Lecture notes: a two-helix minibinder on a peroxiredoxin surface

The target is a thioredoxin-dependent peroxiredoxin from Chloroflexota, possibly one domain of a longer protein. Peroxiredoxins are enzymes that reduce peroxides through a reactive cysteine. The surface patch considered here poses a mixed chemical problem. It carries several basic side chains, which invite acidic partners, but among them lie aromatic and aliphatic residues that want greasy contact, and one acidic residue that would repel the very acids the basic ones attract. A binder has to place each kind of side chain over the right part of the patch.

All structures and outcomes below are computed, not measured, so real binding could turn out differently from what the models predict.

Target sequence: MLKINSLAPDFTATLSSGEQFTLSENKGTNIILYFYPRAFTYGCTIETKSFGDAYEEIKSLNGIVVGISADEVGTLDQFATSCYSPFELASDSTGEIRKLYDVQRKFNLGTSRVTYVIDTNGVIQNVIHNEVLMNIHVTASVKALRELDTGTIKA

Starting binder sequence: SEIEEIYRFALKQIEYEAKEILNDLRNGLAKGKVSSEEAKEYLKDIKKEMREQFREVIEEMLENQ

Folding the sequences together gives this model.
Amino acid sequence: MLKINSLAPDFTATLSSGEQFTLSENKGTNIILYFYPRAFTYGCTIETKSFGDAYEEIKSLNGIVVGISADEVGTLDQFATSCYSPFELASDSTGEIRKLYDVQRKFNLGTSRVTYVIDTNGVIQNVIHNEVLMNIHVTASVKALRELDTGTIKA
Amino acid sequence: SEIEEIYRFALKQIEYEAKEILNDLRNGLAKGKVSSEEAKEYLKDIKKEMREQFREVIEEMLENQ
């Protein structure tokens, strides 16, 4: 996993809407980037809906959410719709972004469940790895945004 | 109780995540992406990881009592 206080590597991915997302073009906004193994699974559905439930608070803290998996764009569009997701999902169909963020499982067996909180300057301020409890990704991310907002963590 | 419900919910998440990981491993073996030795190593690592993360869940639940 990448280290806290390092620059988040830049990337471009196609979103569930068909639009392009480039990380470096989103400086000035906090970004919760959560990696998950596969759309339409039990844990990933819980995680996506849980971020959806927190999304109004995340927005109030100058944040956006981007979920990312190796699923194709069309699958992600269907998944986002089924979850009533208020945010978009990015496709890492080549697996290059998960390598860049050091969240590829051993032997290329998929994507680890890791969340990065990236501040307005593109700096990683928190990293959450948990394959078991989906809520910790959301609560720890929101806590990090609150700390950035109060100046407890300096951007 | 509320704690028992949270505990059972965490166990259910572990069960589903373990099934997905095992399915990915089974497919990797079938496609020649992993050897039998690599599969044993992967299973050992995953079991350790999920056990540690489950312990963290239980500790967090007890702290919120």

The binder is a 65-residue minibinder whose first and second helices both face the target. Helix 1 runs over the target's Y42, I46 and M134, with E17 forming a salt bridge to R113 and both E20 and D24 pairing with R38. Helix 2 covers the target's F107 and L109, pairs E41 and D45 with K106, and reaches the strand and loop from H129 to L133. Both chains have a Y42 and an I46, so watch which one is meant. Each variant is compared with the template, the best design so far.

The first variant carries K12M and E56N. On helix 1, K12 packs against the target's Y42; on helix 2, E56 makes only a marginal contact with N130. The model suggests that K12M with E56N leaves affinity for the target about where it was, so the template stays. Neither new side chain keeps a steady contact, and Q13 loses its hold on I46 and M134, while M50 gains E131. The likely reading is that the contacts given up at the edited positions were worth little.

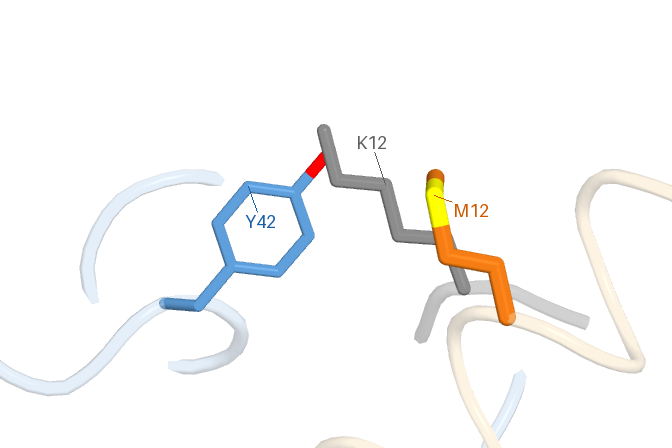
Close-up of K12M, with the old side chain in gray, the new one in orange and the target's Y42 in blue. Only one of the repeated predictions is pictured each time, with dashes for its possible hydrogen bonds; some don't hold up in repeat predictions, and the text doesn't count them.

Next come F9W and E38L. F9 packs on the target's I46 from helix 1, and E38 packs on F107 from helix 2. The modeled complex suggests that F9W with E38L, versus the template, loosens binding to the target by a wide margin; the template stays. The model does not settle on a reliable placement, so there are no new contacts to interpret. Tryptophan's extra bulk may be hard to fit at position 9, but the pair cannot be separated.

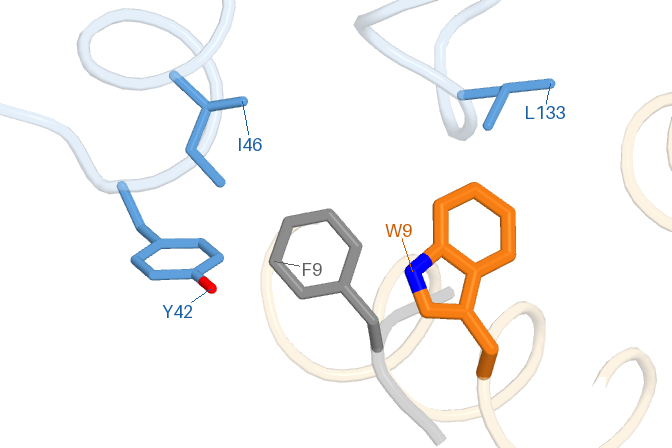
Close-up of F9W, old side chain gray and new one orange, with the target's Y42, I46 and L133 in blue.

The following variant has K12D and E17Q. K12 again starts on the target's Y42, while E17 bridges to R113, packs on M134 and sits near the like-charged E131. Binder with K12D and E17Q: predicted to be a comparable hit to the template, which is kept. D12 finds no steady partner. Q17 replaces the salt bridge with a hydrogen bond to R113 and now packs on E131 as well as M134. A neutral side chain gives up attraction to R113 but also repulsion from E131, which may be why little changes.

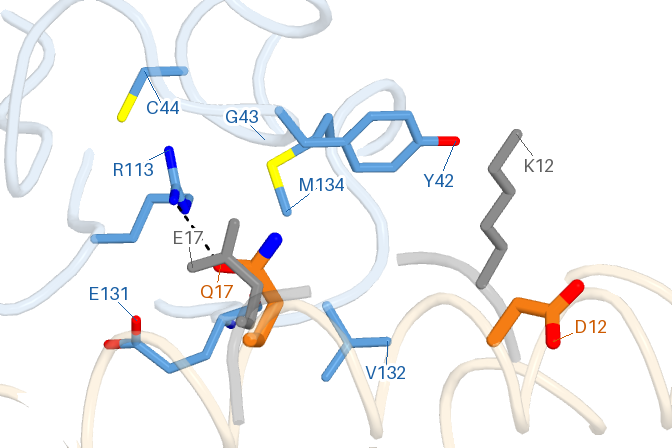
Close-up of E17Q and K12D, old side chains gray and new ones orange, with the target's Y42, G43, C44, R113, E131, V132 and M134 in blue.

Now F9Q and Q13K, both on helix 1. F9 packs on the target's I46; Q13 packs on Y42 and I46 and makes a hydrogen bond to the backbone of M134. Against the template, the F9Q and Q13K variant roughly ties on predicted affinity, and the template stays. Q9 has no steady contact, and K13 swaps its old partners for V132. The aromatic ring at position 9 therefore does not look essential in this model, though a gain from one edit could be hiding a loss from the other.

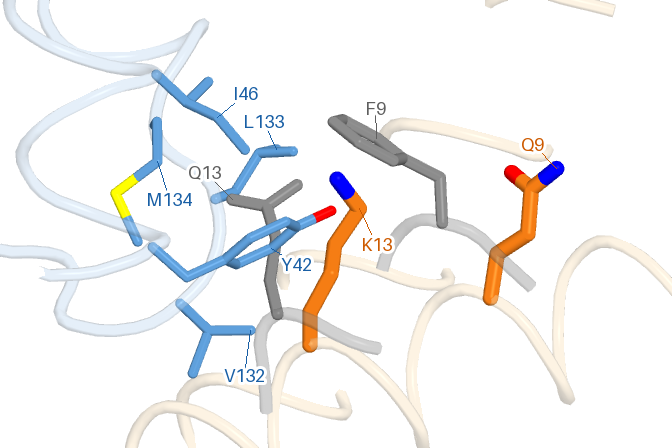
Close-up of Q13K and F9Q, old side chains gray and new ones orange, with the target's Y42, I46, V132, L133 and M134 in blue.

The next variant pairs Y16H on helix 1 with Y42F on helix 2. Y16 packs on the target's Y42, and the binder's Y42 packs on K106, F107 and L109. The model suggests that Y16H with Y42F leaves affinity for the target higher than before, so both edits are carried into a new template. H16 still packs on the target's Y42. F42 keeps F107 and L109 and exchanges K106 for R105. Losing a hydroxyl beside greasy neighbors may help, but the two edits are not tested apart.

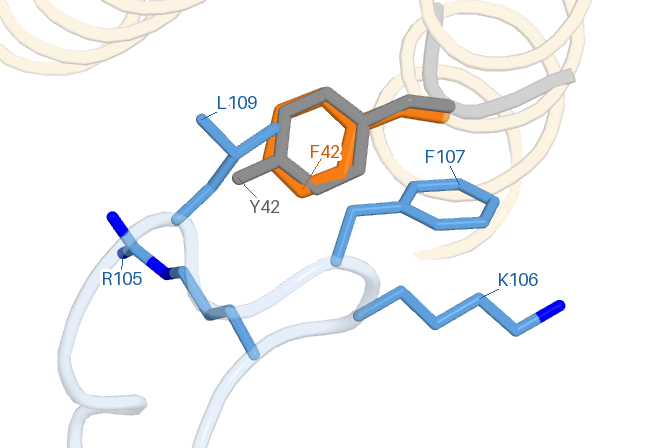
Close-up of Y42F, old side chain gray and new one orange, with the target's R105, K106, F107 and L109 in blue.

On this template, the edits are I21V and V34E. I21 packs on R105 from helix 1, and V34, in the loop between the helices, packs on F107 and L109. The modeled complex suggests that I21V with V34E, versus the template, loosens binding to the target greatly; the template is unchanged. No dependable placement emerges, so the new contacts are unknown. A charged glutamate is a poor match for F107 and L109, which may explain part of the loss.

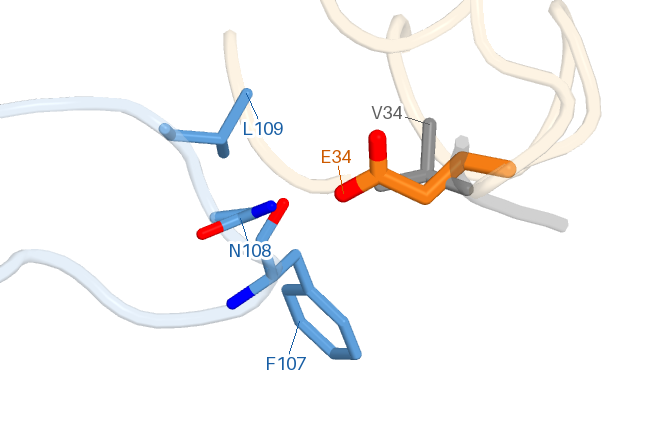
Close-up of V34E, old side chain gray and new one orange, with the target's F107, N108 and L109 in blue.

Then H16I and L25Y, both on helix 1. H16 packs on the target's Y42, and L25 only grazes L109. Binder with H16I and L25Y: predicted to be a far weaker hit than the template, which stays. Both new side chains keep the contacts of the old ones, and E49 gains a hydrogen bond to H129. Nearby, however, F9 and Q13 lose I46, and K12 loses the target's Y42. The helix 1 contacts have thinned, but why these edits would cause that is not clear.

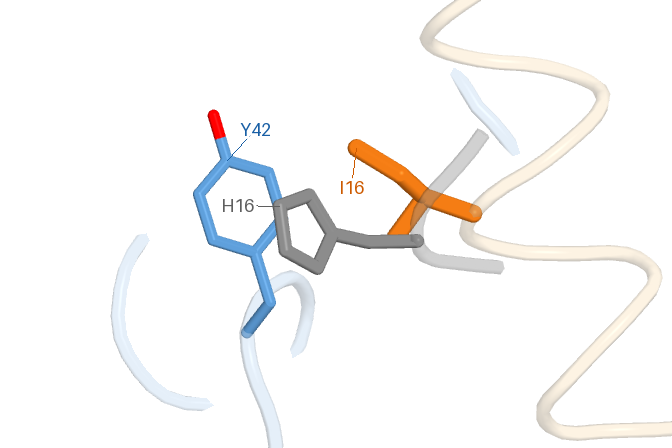
Close-up of H16I, old side chain gray and new one orange, with the target's Y42 in blue.

A triple edit follows: Q13I, Q53Y and V57F. Q13 packs on I46 and L133 and bonds to the backbone of M134. Q53 packs on N130, E131 and V132 and bonds to the backbone of H129 and E131. V57 packs on L133 and I136. Against the template, the Q13I, Q53Y and V57F variant loses heavily on predicted affinity and is dropped. I13 moves to the target's Y42 and V132, Y53 keeps its packing but bonds only to H129, and F57 packs on V132 and L133. Isoleucine cannot replace the side-chain hydrogen bond of Q13, a plausible part of the cost.

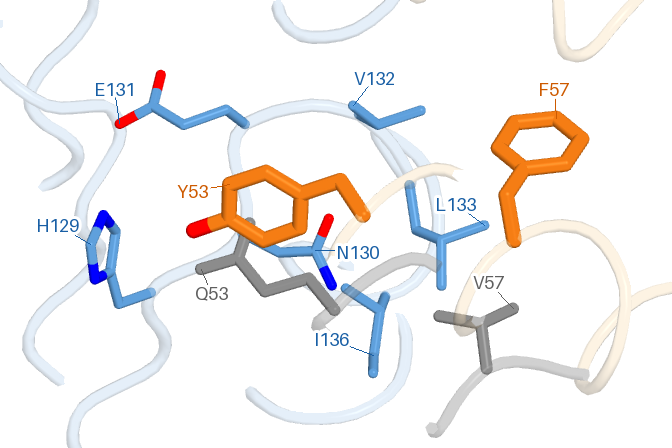
Close-up of Q53Y and V57F, old side chains gray and new ones orange, with the target's H129, N130, E131, V132, L133 and I136 in blue.

The next three edits are D24E, D45E and F54Y. D24 bridges to R38, D45 bridges to K106, and F54 just reaches V132. The model suggests that D24E, D45E and F54Y together leave affinity for the target far lower than before, so the template stays. E45 keeps its salt bridge and adds packing on K106, whereas E24 gives up R38 and lies against L109 and G110. Y54 has no steady contact. The lost R38 pairing is a likely contributor: the charge is the same, but the longer side chain ends up elsewhere.

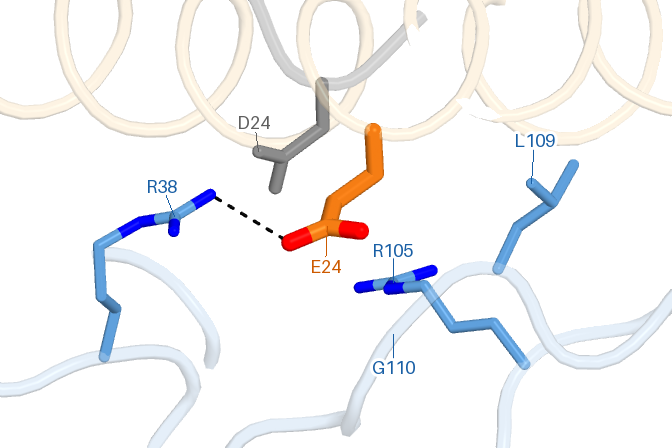
Close-up of D24E, old side chain gray and new one orange, with the target's R38, R105, L109 and G110 in blue.

Q13D, F42Y and Q53N come together next. Q13 and Q53 hold the contacts just described, and F42 packs on R105, F107 and L109. The modeled complex suggests that Q13D, F42Y and Q53N, versus the template, loosen binding to the target severely; none is kept. The predicted placement is too uncertain to read contacts from. Shortening both glutamines may put their backbone partners out of reach, but this variant cannot show which edit matters.

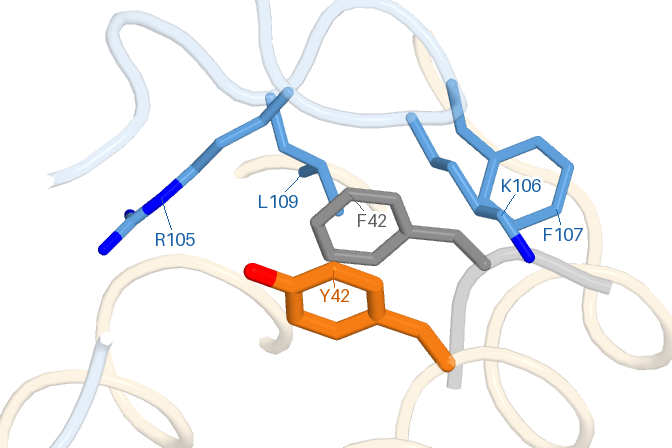
Close-up of F42Y, old side chain gray and new one orange, with the target's R105, K106, F107 and L109 in blue.

Another triple has E20K, E49D and F54Y. E20 bridges to R38 and packs on T41; E49 packs on H129 but sits near the like-charged E131; F54 again grazes V132. Binder with E20K, E49D and F54Y: predicted to be a much weaker hit than the template, which remains. Once more there is no trustworthy pose. Lysine at position 20 would set positive charge against R38, a probable source of trouble.

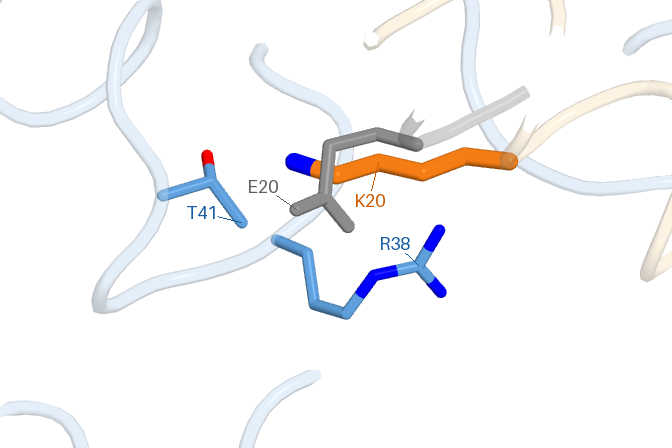
Close-up of E20K, old side chain gray and new one orange, with the target's R38 and T41 in blue.

Next are I21Y on helix 1 and E49L and M50A on helix 2. I21 packs on R105, E49 on H129, and M50 on V132. Against the template, the I21Y, E49L and M50A variant loses on predicted affinity by a large margin and is set aside. Y21 and L49 keep their partners, but A50 hardly reaches V132, and Q53 no longer packs on E131. Alanine is simply smaller than methionine, so thinner packing there may contribute.

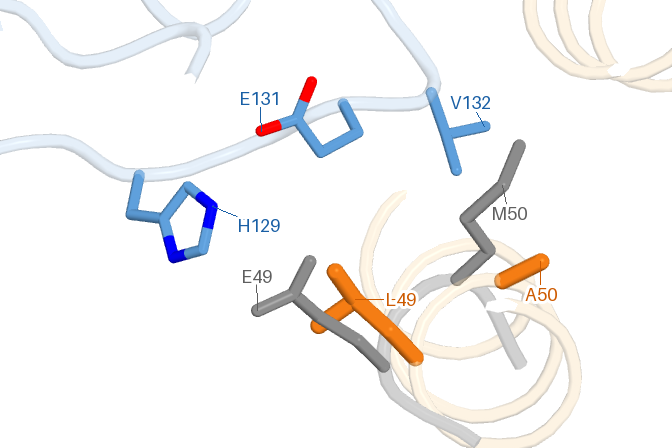
Close-up of E49L and M50A, old side chains gray and new ones orange, with the target's H129, E131 and V132 in blue.

K12Q and E49F follow. K12 packs on the target's Y42, and E49 packs on H129 close to E131. The model suggests that K12Q with E49F leaves affinity for the target far lower than before; the template stays. Q12 has only a slight contact with the target's Y42. F49 packs on both H129 and E131, yet Q13 loses I46, L133 and its bond to M134. Bulky phenylalanine may disturb the fit, but the contacts do not establish that.

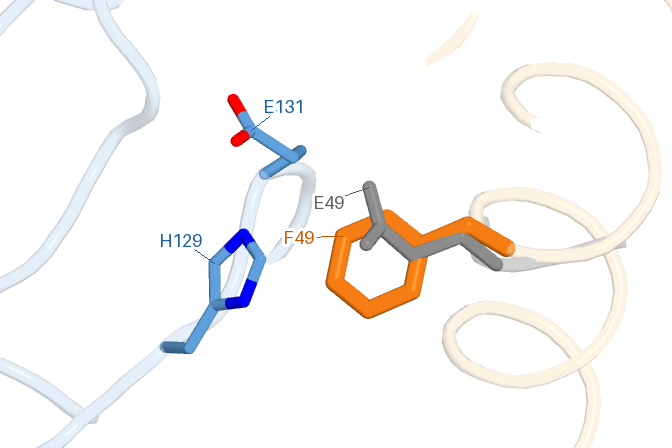
Close-up of E49F, old side chain gray and new one orange, with the target's H129 and E131 in blue.

The next pair is E20I and E38M. E20 bridges to R38 and packs on T41, while E38 packs on F107. The modeled complex suggests that E20I with E38M, versus the template, loosens binding to the target, and neither edit is kept. I20 packs on P37 and T41, and M38 stays on F107. E49 gains a salt bridge with R105, but F9 and Q13 lose I46. Isoleucine has no charge to pair with R38, which probably costs something.

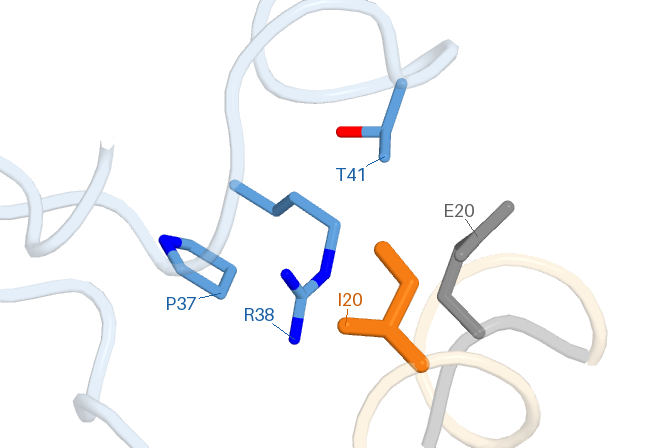
Close-up of E20I, old side chain gray and new one orange, with the target's P37, R38 and T41 in blue.

Now K12E, I46M and E49L. K12 packs on the target's Y42, the binder's I46 has no steady contact, and E49 packs on H129 near E131. Binder with K12E, I46M and E49L: predicted to be a stronger hit than the template, so all three edits carry forward. E12 adds a hydrogen bond to the target's Y42, M46 packs on R105, and L49 stays on H129 without the like charge. M46's longer side chain, gaining a contact where there was none, is one plausible reason, though credit is shared among three edits.

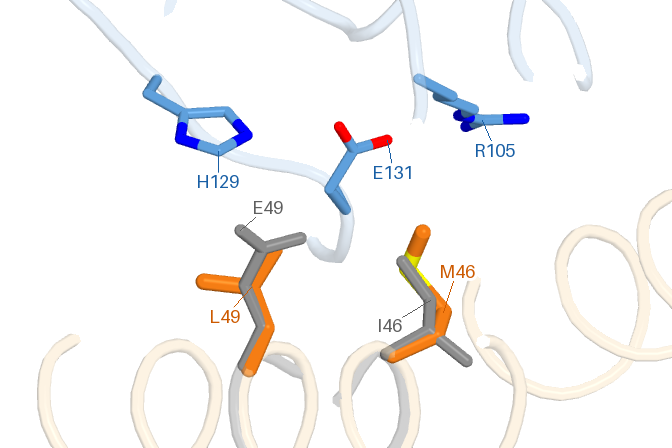
Close-up of E49L and I46M, old side chains gray and new ones orange, with the target's R105, H129 and E131 in blue.

On the new template, the edits are E12K and E38Q. E12 packs on and hydrogen-bonds to the target's Y42; E38 packs on F107. Against the template, the E12K and E38Q variant shows no clear difference in predicted affinity, and the template stays. K12 keeps the packing but not the hydrogen bond, and Q38 still covers F107. The bond at position 12 may therefore be worth little, unless Q38 offsets its loss.

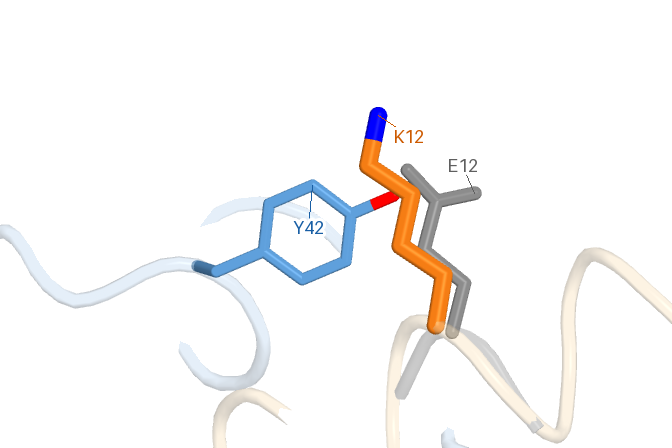
Close-up of E12K, old side chain gray and new one orange, with the target's Y42 in blue.

E38K and F54Y come next, both on helix 2. E38 packs on F107, and F54 barely reaches V132. The model suggests that E38K with F54Y leaves affinity for the target lower than before, so the template is retained. Both new side chains keep the old contacts, but L25 and V34 lose L109. A positive charge at position 38 may sit badly on a patch that already holds R105 and K106.

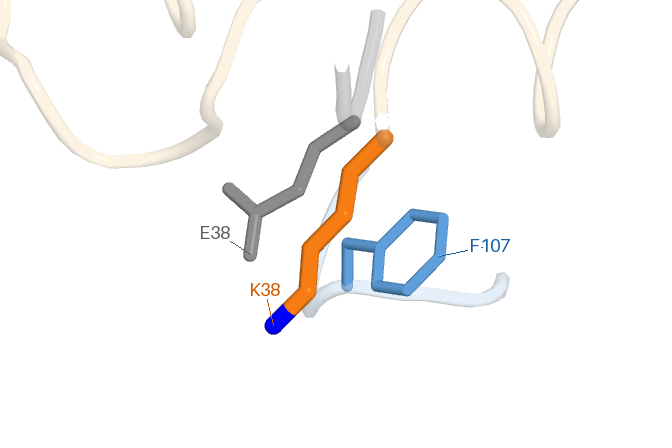
Close-up of E38K, old side chain gray and new one orange, with the target's F107 in blue.

Then L25A with E38Q. L25 packs on L109 from helix 1, and E38 packs on F107. The modeled complex suggests that L25A with E38Q, versus the template, tightens binding to the target; both edits are carried forward. A25 only skims L109, Q38 stays on F107, E41 now packs on K106, and Q53 regains E131. The smaller alanine may let neighboring side chains settle better, but that is a guess from modest changes in contact.

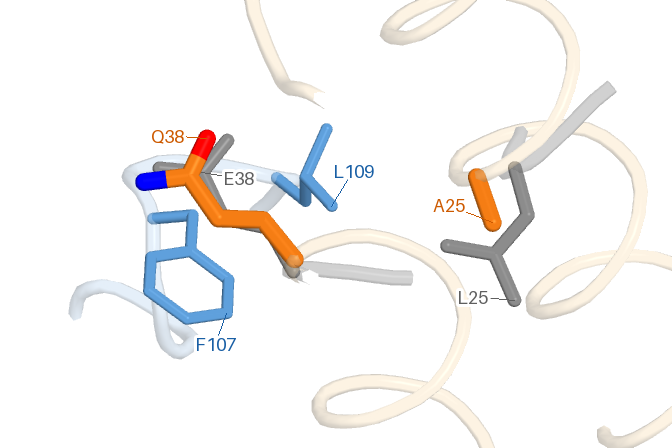
Close-up of E38Q and L25A, old side chains gray and new ones orange, with the target's F107 and L109 in blue.

The last variant has E12K and F42Y. E12 holds the target's Y42 by packing and a hydrogen bond, and F42 packs on R105, F107 and L109. Binder with E12K and F42Y: predicted to be a comparable hit to the template, which stays. K12 keeps only the packing, while the binder's Y42 keeps all its partners and adds K106. Both aromatic rings cover the greasy patch, which may be why the exchange matters little.

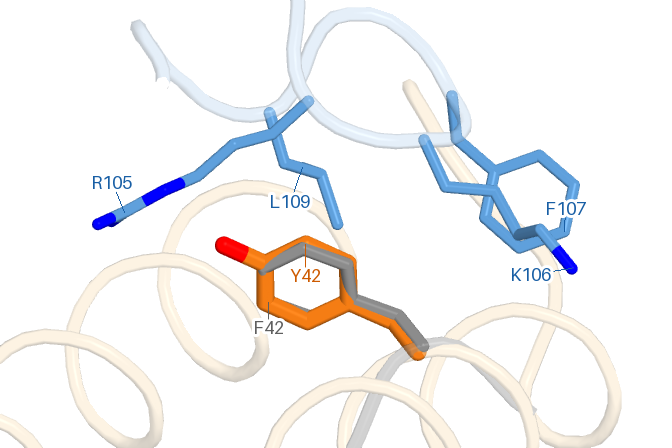
Close-up of F42Y, old side chain gray and new one orange, with the target's R105, K106, F107 and L109 in blue.

The overall best design is therefore the template that carries K12E, Y16H, L25A, E38Q, Y42F, I46M and E49L. It is predicted to bind far better than the starting design, with a confident modeled interface.

Final binder sequence: SEIEEIYRFALEQIEHEAKEILNDARNGLAKGKVSSEQAKEFLKDMKKLMREQFREVIEEMLENQ

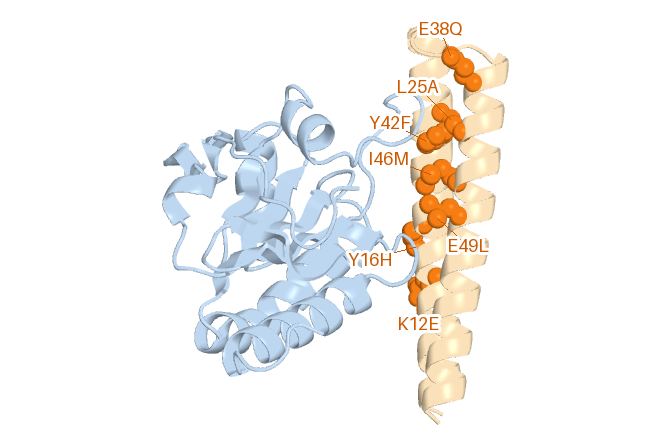
The whole final complex, with the target in pale blue, the binder in pale orange and the side chains that differ from the start as orange spheres.

What does this target want from a binder? The predictions favor acids where the basic residues sit. E20 and D24 pair with R38, and both variants at position 20 and the one at 24 lose ground, though always alongside other edits. D45 and E41 pair with K106. E17 pairs with R113, but glutamine appears tolerable there.

Over F107 and L109, the predictions favor an aromatic residue at position 42, phenylalanine or tyrosine, and a small greasy one at V34. Position 38 accepts glutamine; lysine, leucine and methionine there appear only in losing pairs. Near H129 and E131, leucine at 49 and methionine at 46 belong to the best design, but leucine at 49 also appears in a losing variant, so it depends on its company. Q53 and M50 are best left alone on present evidence.

On helix 1, Q13 links the target's I46, L133 and M134; isoleucine and aspartate there come with large predicted losses, while lysine comes with none. Position 12 is permissive, and F9 can become glutamine without clear harm. The things to avoid are positive charge facing R38, a charged side chain in the V34 pocket, and the assumption that more contacts mean tighter binding: several variants keep or gain contacts and are still predicted to be worse. Whether any of these designs truly binds remains unknown.